# Mutating a minibinder against a Thermococcus RecA-superfamily ATPase

The starting design, a 94-residue minibinder, laid two helices and their connecting loop across its target, a Thermococcus RecA-superfamily ATPase implicated in signal transduction. Nothing was measured experimentally; all structures and binding effects were computational predictions.

Target sequence: MTSDELDEILSLLKPGETVLVEYTQDSPSELLLWLLVGWAKANDRAILIDDVLDTFPEVLARLEVLGFDVSGFEELPVVKIGGSRNVGNVIGTIDVDRHSIDFRYYERIYSKATDGVMVNPVLGFHKLFLVLTDRELLRLIRNVAGFVGKKDRIALYLVNSDVIASKPGGFGALFREIATTVLALYPTERGYVLGVVKTSRRELLGKEVVIL

Starting binder: GEDEDETEEERDARLFKEVLKYARKLPEAYAIMQEENPEKDSTEITFDDVKGKSKELRKAFYIFKKFLHVMNKYLDEPDEDPDFDLDAYEKEVN

The binder's first helix ran past target Leu174 and Glu177, its loop followed target residues 146 to 150, and its second helix rested against the target helix bearing Arg135, Leu138, Arg139 and Arg142. Throughout, mutations are in the binder, and residues numbered above 94 are the target's.

## F16L and M71E

Binder Phe16 lay against Leu138, Gly170, Phe171 and Leu174, and Met71 against Leu138 and Arg142. The mutant was a far poorer predicted binder than the start and could not be placed reliably. Putting a carboxylate beside Leu138 may have cost more than nearby Arg142 could repay.

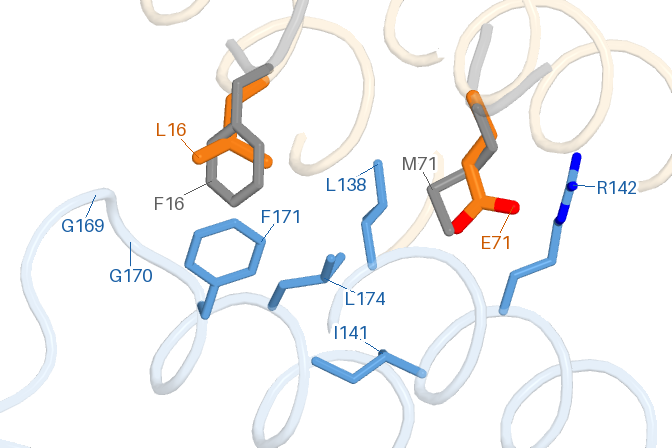
F16L and M71E near Leu138, Arg142, Phe171 and Leu174, with old side chains gray, new ones orange and target residues blue. In every panel, a dashed line is a polar contact in that particular model; a bond that most other predictions lack is treated as absent in the text.

## Y30E, S42F and V93L

Tyr30 hydrogen-bonded to the Ala145 backbone and leaned on Val148, whose backbone bonded to Ser42; Val93 had no regular partner. This mutant underperformed in silico. Glu30 and Phe42 only grazed Val148 and Leu93 stayed uninvolved, so the two lost hydrogen bonds, with no packing in return, were a plausible cause.

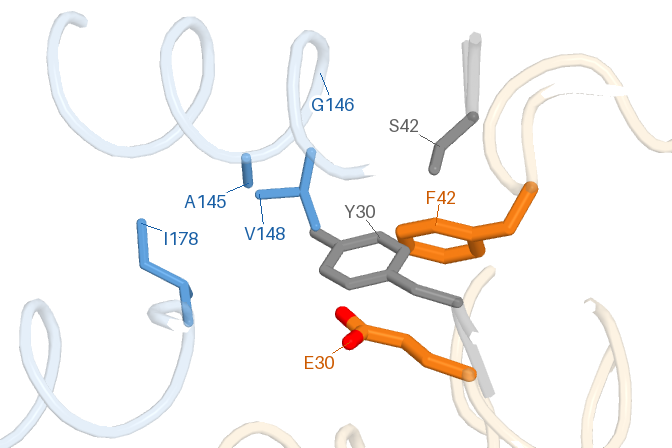
Y30E and S42F beside target Ala145, Gly146 and Val148.

## D41Y and M71W

Asp41 touched Lys150 near the like-charged Glu107, while Met71 covered Leu138 and Arg142. Predicted binding was far poorer, and no dependable pose emerged. Tryptophan may have been too bulky, though removing the acid beside Lys150 could also have mattered.

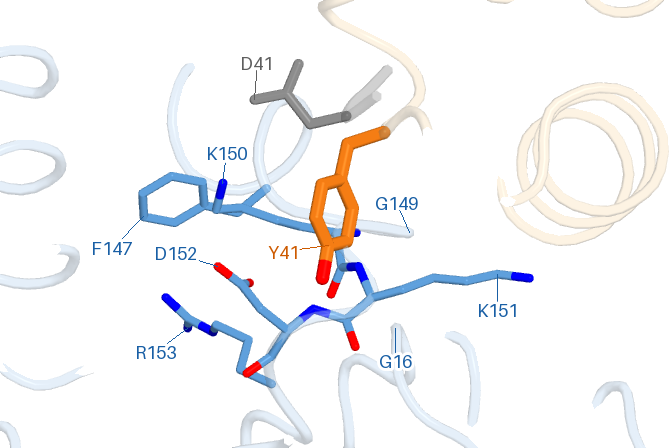
D41Y overlaid on the earlier pose, near target Gly149, Lys150 and Lys151.

## M71R and L75F

Met71 and Leu75 shared Leu138 and Arg142, with Leu75 also reaching Arg135 and Arg139. The pair underperformed badly in silico, leaving the binding mode uncertain. Arg71 probably met repulsion from this arginine-rich helix, and a rigid ring may have fitted poorly at 75.

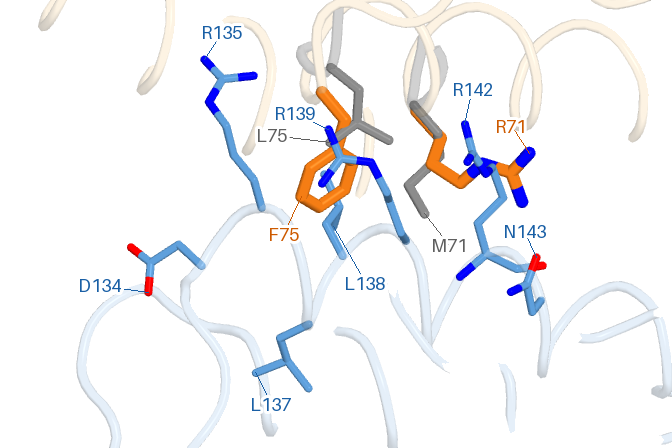
M71R and L75F overlaid on the earlier pose, by target Arg135, Leu138, Arg139 and Arg142.

## Y30V and L75Q

Tyr30 engaged Ala145 and Val148, and Leu75 nestled among Leu138 and the three arginines. The result was a much poorer predicted binder. Val30 kept only Val148, while Gln75 bonded to the Arg135 backbone and touched Leu138 but no longer lay along the arginines. That lost packing may have outweighed new contacts elsewhere, including Ile178 and Thr180.

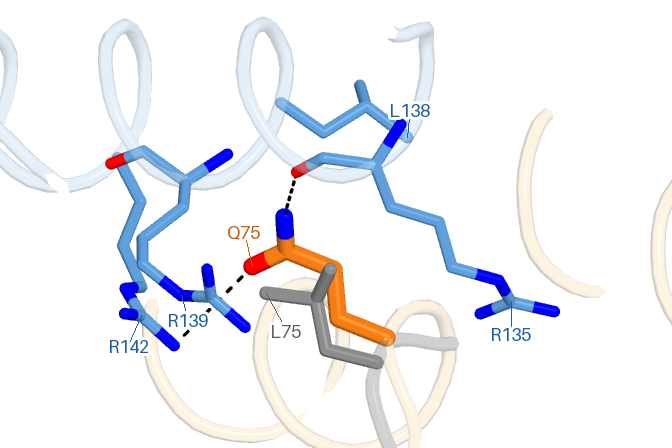
L75Q among target Arg135, Leu138, Arg139 and Arg142.

## S42V and M71I

Ser42 bonded to the Val148 backbone, and Met71 sat on Leu138 and Arg142. This mutant outperformed the start in silico and became the current lead. Val42 merely brushed Val148 and Gly149, Ile71 kept both partners, and binder Arg11 no longer sat close to Arg135. Isoleucine perhaps supplied similar hydrophobic cover with less flexibility to lose, though neither mutation was tested alone.

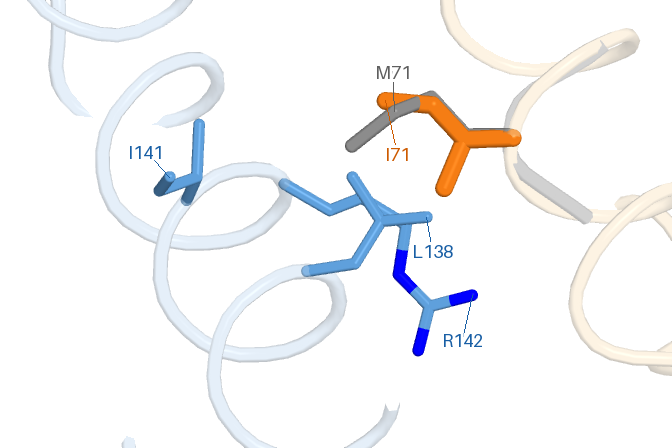
M71I against target Leu138, Ile141 and Arg142.

## L20I, Y22W and F67L

In the current lead, Leu20 touched Ala173 and Leu174, Tyr22 had no consistent contact, and Phe67 bridged Ala145, Leu174 and Ile178. The mutant underperformed by a wide margin in silico. Ile20 retained its partners and Trp22 found none, but Leu67 fell out of contact, suggesting an uncompensated gap in the packing.

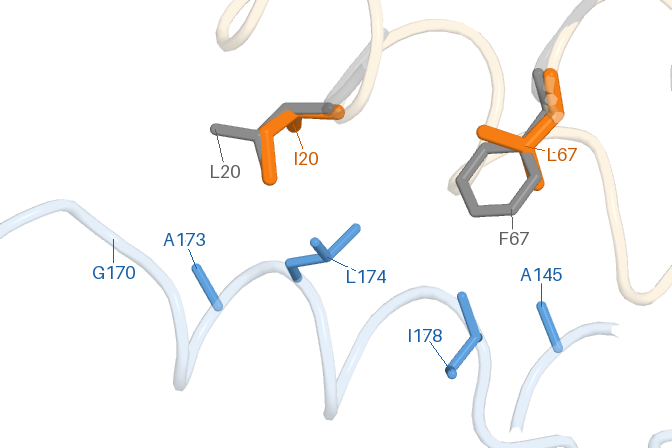
L20I and F67L around target Ala145, Ala173, Leu174 and Ile178.

## F16V and L20Y

Phe16 covered Gly170, Phe171 and Leu174, next to Leu20 on Ala173 and Leu174. Changing both gave a far poorer predicted binder. Val16 lost touch with the target, while Tyr20 kept Leu174 and exchanged Ala173 for a hydrogen bond to the Gly169 backbone. Disturbing two neighbouring hydrophobic contacts at once was perhaps too much.

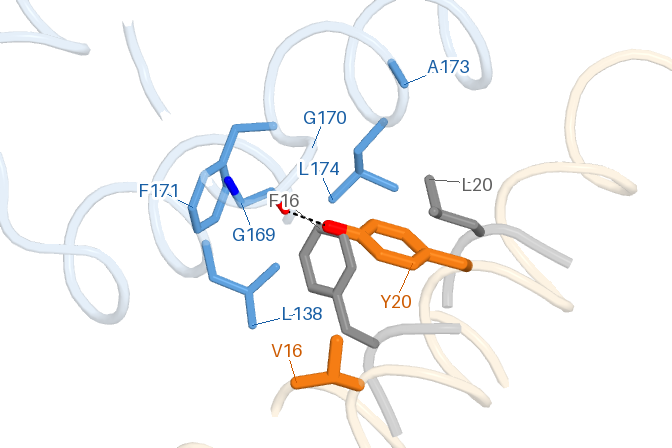
F16V and L20Y near target Gly169, Phe171, Ala173 and Leu174.

## F16D and L75Y

Phe16 rested on the Phe171 patch; Leu75 contacted Arg135, Leu138 and Arg139, its backbone also bonding to Arg135. In silico the mutant severely underperformed the current lead, without a trustworthy pose. A charge on a nonpolar surface, an oversized ring at 75, or both could have been responsible.

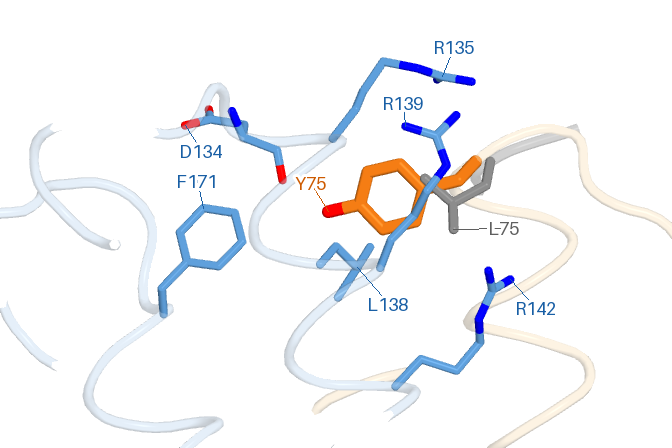
L75Y overlaid on the earlier pose, among target Arg135, Leu138, Arg139 and Arg142.

## D41E and L75M

Asp41 formed a salt bridge with Lys150 and bonded to the Lys151 backbone, while Leu75 sat among Arg135, Leu138 and Arg139. The mutant was a much poorer predicted binder, with no convincing placement. Both mutations preserved chemical character, which hinted that length or shape mattered at one site or both.

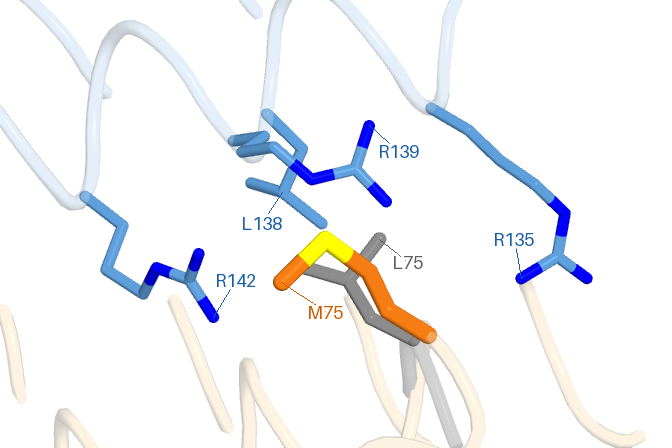
L75M beside target Arg135, Leu138, Arg139 and Arg142.

## R24K and F67M

Arg24 made a salt bridge with Glu177, and Phe67 spanned Ala145, Leu174 and Ile178. These mutations underperformed in silico. Lys24 touched Glu177 without the salt bridge, and Met67 only skimmed Ala145. Gains elsewhere, including a salt bridge from binder Asp12 to Arg135, apparently did not compensate.

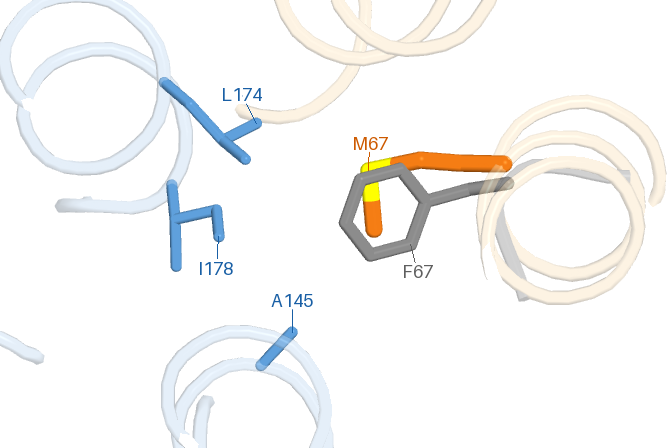
F67M facing target Ala145, Leu174 and Ile178.

## Q34I and F67Y

Gln34 bonded to the Gly149 backbone, and Phe67 occupied the patch formed by Ala145, Leu174 and Ile178. Predicted binding came out far poorer. Ile34 lay against Gly149 and Lys151 without that bond, and Tyr67 kept only Ala145, its hydroxyl probably ill suited to such nonpolar surroundings.

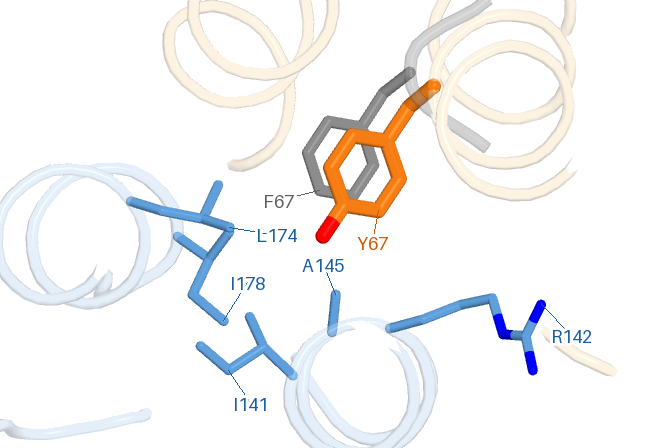
F67Y near target Arg142, Ala145, Leu174 and Ile178.

## V19A and T43Q

Val19 touched Leu174, and Thr43 touched Gly146. The mutant was a better predicted binder and took over as the current lead. Ala19 just reached Leu174, and Gln43 lightly contacted Glu107, Gly146, Phe147 and Lys150. Elsewhere, binder Leu26 met Ile178, Gln34 bonded to the backbone of target Pro15, and Asp41 paired with Lys151, so the benefit may have come from the interface resettling.

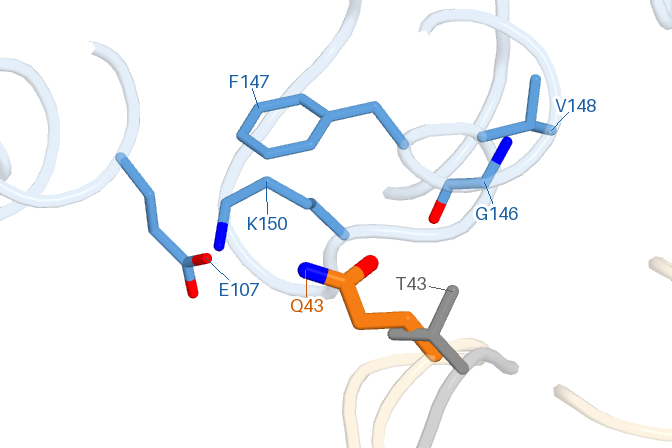
T43Q beside target Glu107, Gly146, Phe147 and Lys150.

## L20I and V42F

Leu20 lay on Ala173 and Leu174, while Val42 sat against Gly149, sharing a backbone-to-backbone hydrogen bond. This pair underperformed the current lead in silico. Ile20 lost Ala173, and Phe42 covered Val148 and Gly149 without the bond. The recently gained Ile178 contact and Lys151 salt bridge also vanished, suggesting a shifted fit.

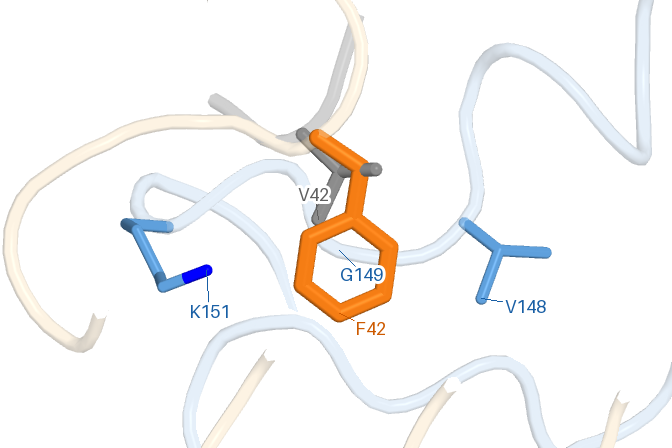
V42F along target Val148, Gly149 and Lys151.

## Y30I, F64R and F67L

Tyr30 bonded to the Ala145 backbone and touched Val148, Phe64 rested on Gly146, and Phe67 met Ala145 and Leu174. Outperforming the current lead in silico, the triple mutant replaced it. Ile30 kept Val148, now joined by binder Leu26; Arg64 bonded to the Gly146 backbone; and Leu67 only grazed Ala145 and Ile178. Arginine suits exposed carbonyls, and since F67L had earlier accompanied a large predicted loss, its companions here more likely supplied the gain.

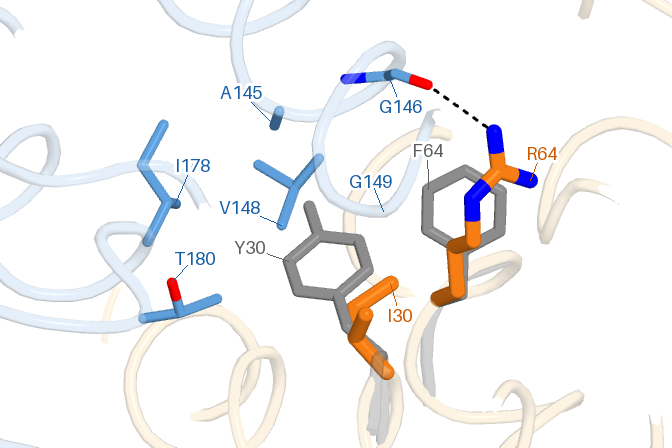
Y30I and F64R around target Ala145, Gly146 and Val148.

## I30Y and L68E

Ile30 contacted Val148, and Leu68 covered Ala145 and Gly146. The mutant was a far poorer predicted binder. Tyr30 recovered its Ala145 hydrogen bond, but Glu68 made no lasting contact, Arg64 lost its bond and Leu26 left Val148. Glutamate probably could not replace leucine's close packing, although the returning tyrosine may also have crowded its neighbours.

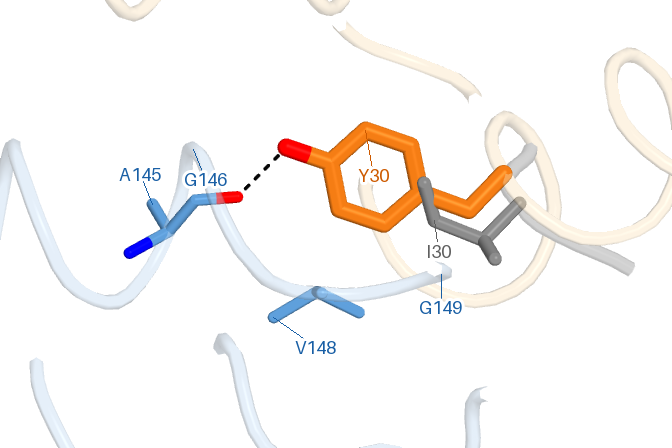
I30Y next to target Ala145, Gly146 and Val148.

## F16N and Y74I

Phe16 touched Gly169, Gly170, Phe171 and Leu174, and Tyr74 leaned on Leu138. Predicted binding was essentially unchanged, and the current lead stayed. Asn16 disengaged, Ile74 kept Leu138, and Leu75 gained Arg142. Either Phe16 mattered less than its contacts implied, or changes around Ile74 offset its loss.

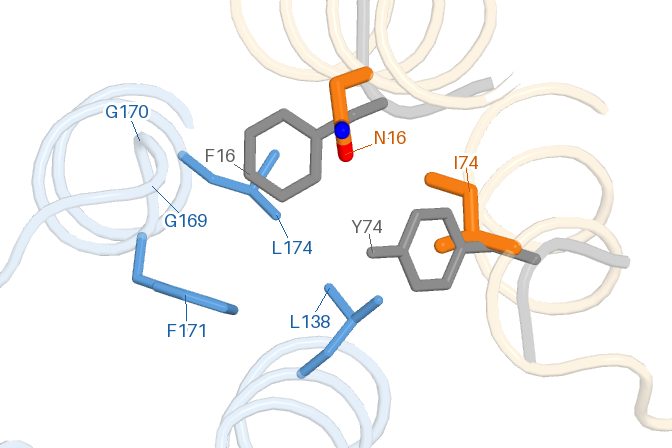
F16N and Y74I near target Leu138, Gly170, Phe171 and Leu174.

## D41N and V42E

Asp41 paired with Lys150 and bonded to the Lys151 backbone, while Val42 brushed Val148 and Gly149. The mutant underperformed in silico. Asn41 kept the backbone bond but lost the salt bridge, Glu42 remained peripheral, and Gln43 let go of Phe147 and Lys150. Moving the negative charge along by one residue seemingly left it without a partner.

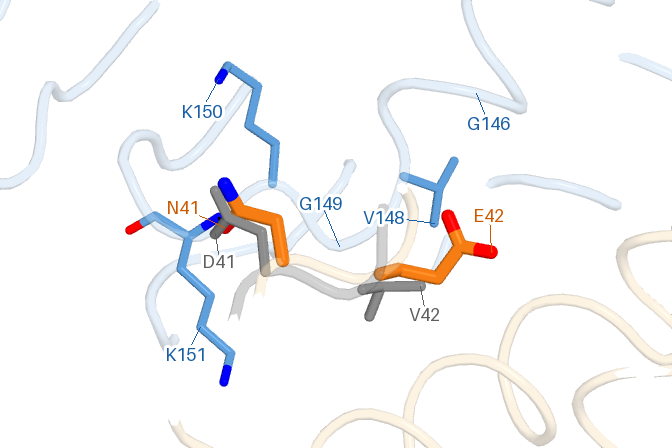
D41N and V42E beside target Val148, Gly149, Lys150 and Lys151.

## The resulting design and what the target wants

The best design carried V19A, Y30I, S42V, T43Q, F64R, F67L and M71I. It was a far better predicted binder than the start, with a confidently modelled interface.

Final binder: GEDEDETEEERDARLFKEALKYARKLPEAIAIMQEENPEKDVQEITFDDVKGKSKELRKAFYIRKKLLHVINKYLDEPDEDPDFDLDAYEKEVN

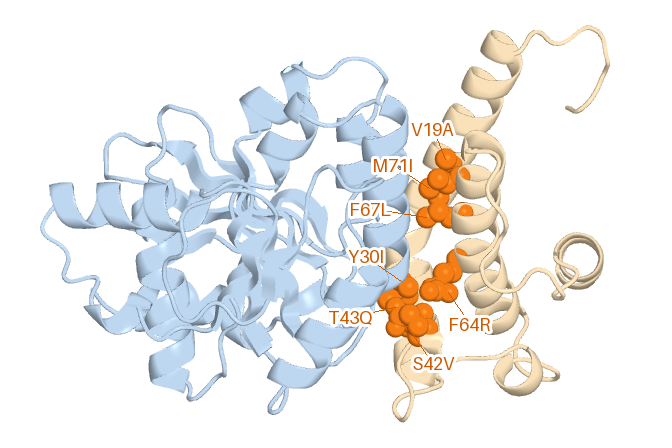
The final complex, with the target pale blue, the binder pale orange and side chains differing from the start as orange spheres.

Because mutations always came in groups, preferences at single positions remain inferences. Against the target's arginine-rich helix, the predictions favored compact aliphatic side chains, Ile71 and Leu75, covering Leu138, with Asn72 and Glu77 engaging the arginines. Along target residues 145 to 151, they favored hydrophobic Ile30 and Leu68, backbone hydrogen bonds from Gln34, Gln43 and Arg64, and the short acid Asp41 beside Lys150. Leu20 on Leu174 and Arg24 opposite Glu177 completed the interface, whereas Phe16 and Phe67 were replaceable in some combinations.

The predictions argued against charge or a bulky ring at binder position 71, any tested replacement of Leu75, an acid at 68, phenylalanine at 42, tyrosine at 67, and giving up the salt bridges of Arg24 or Asp41.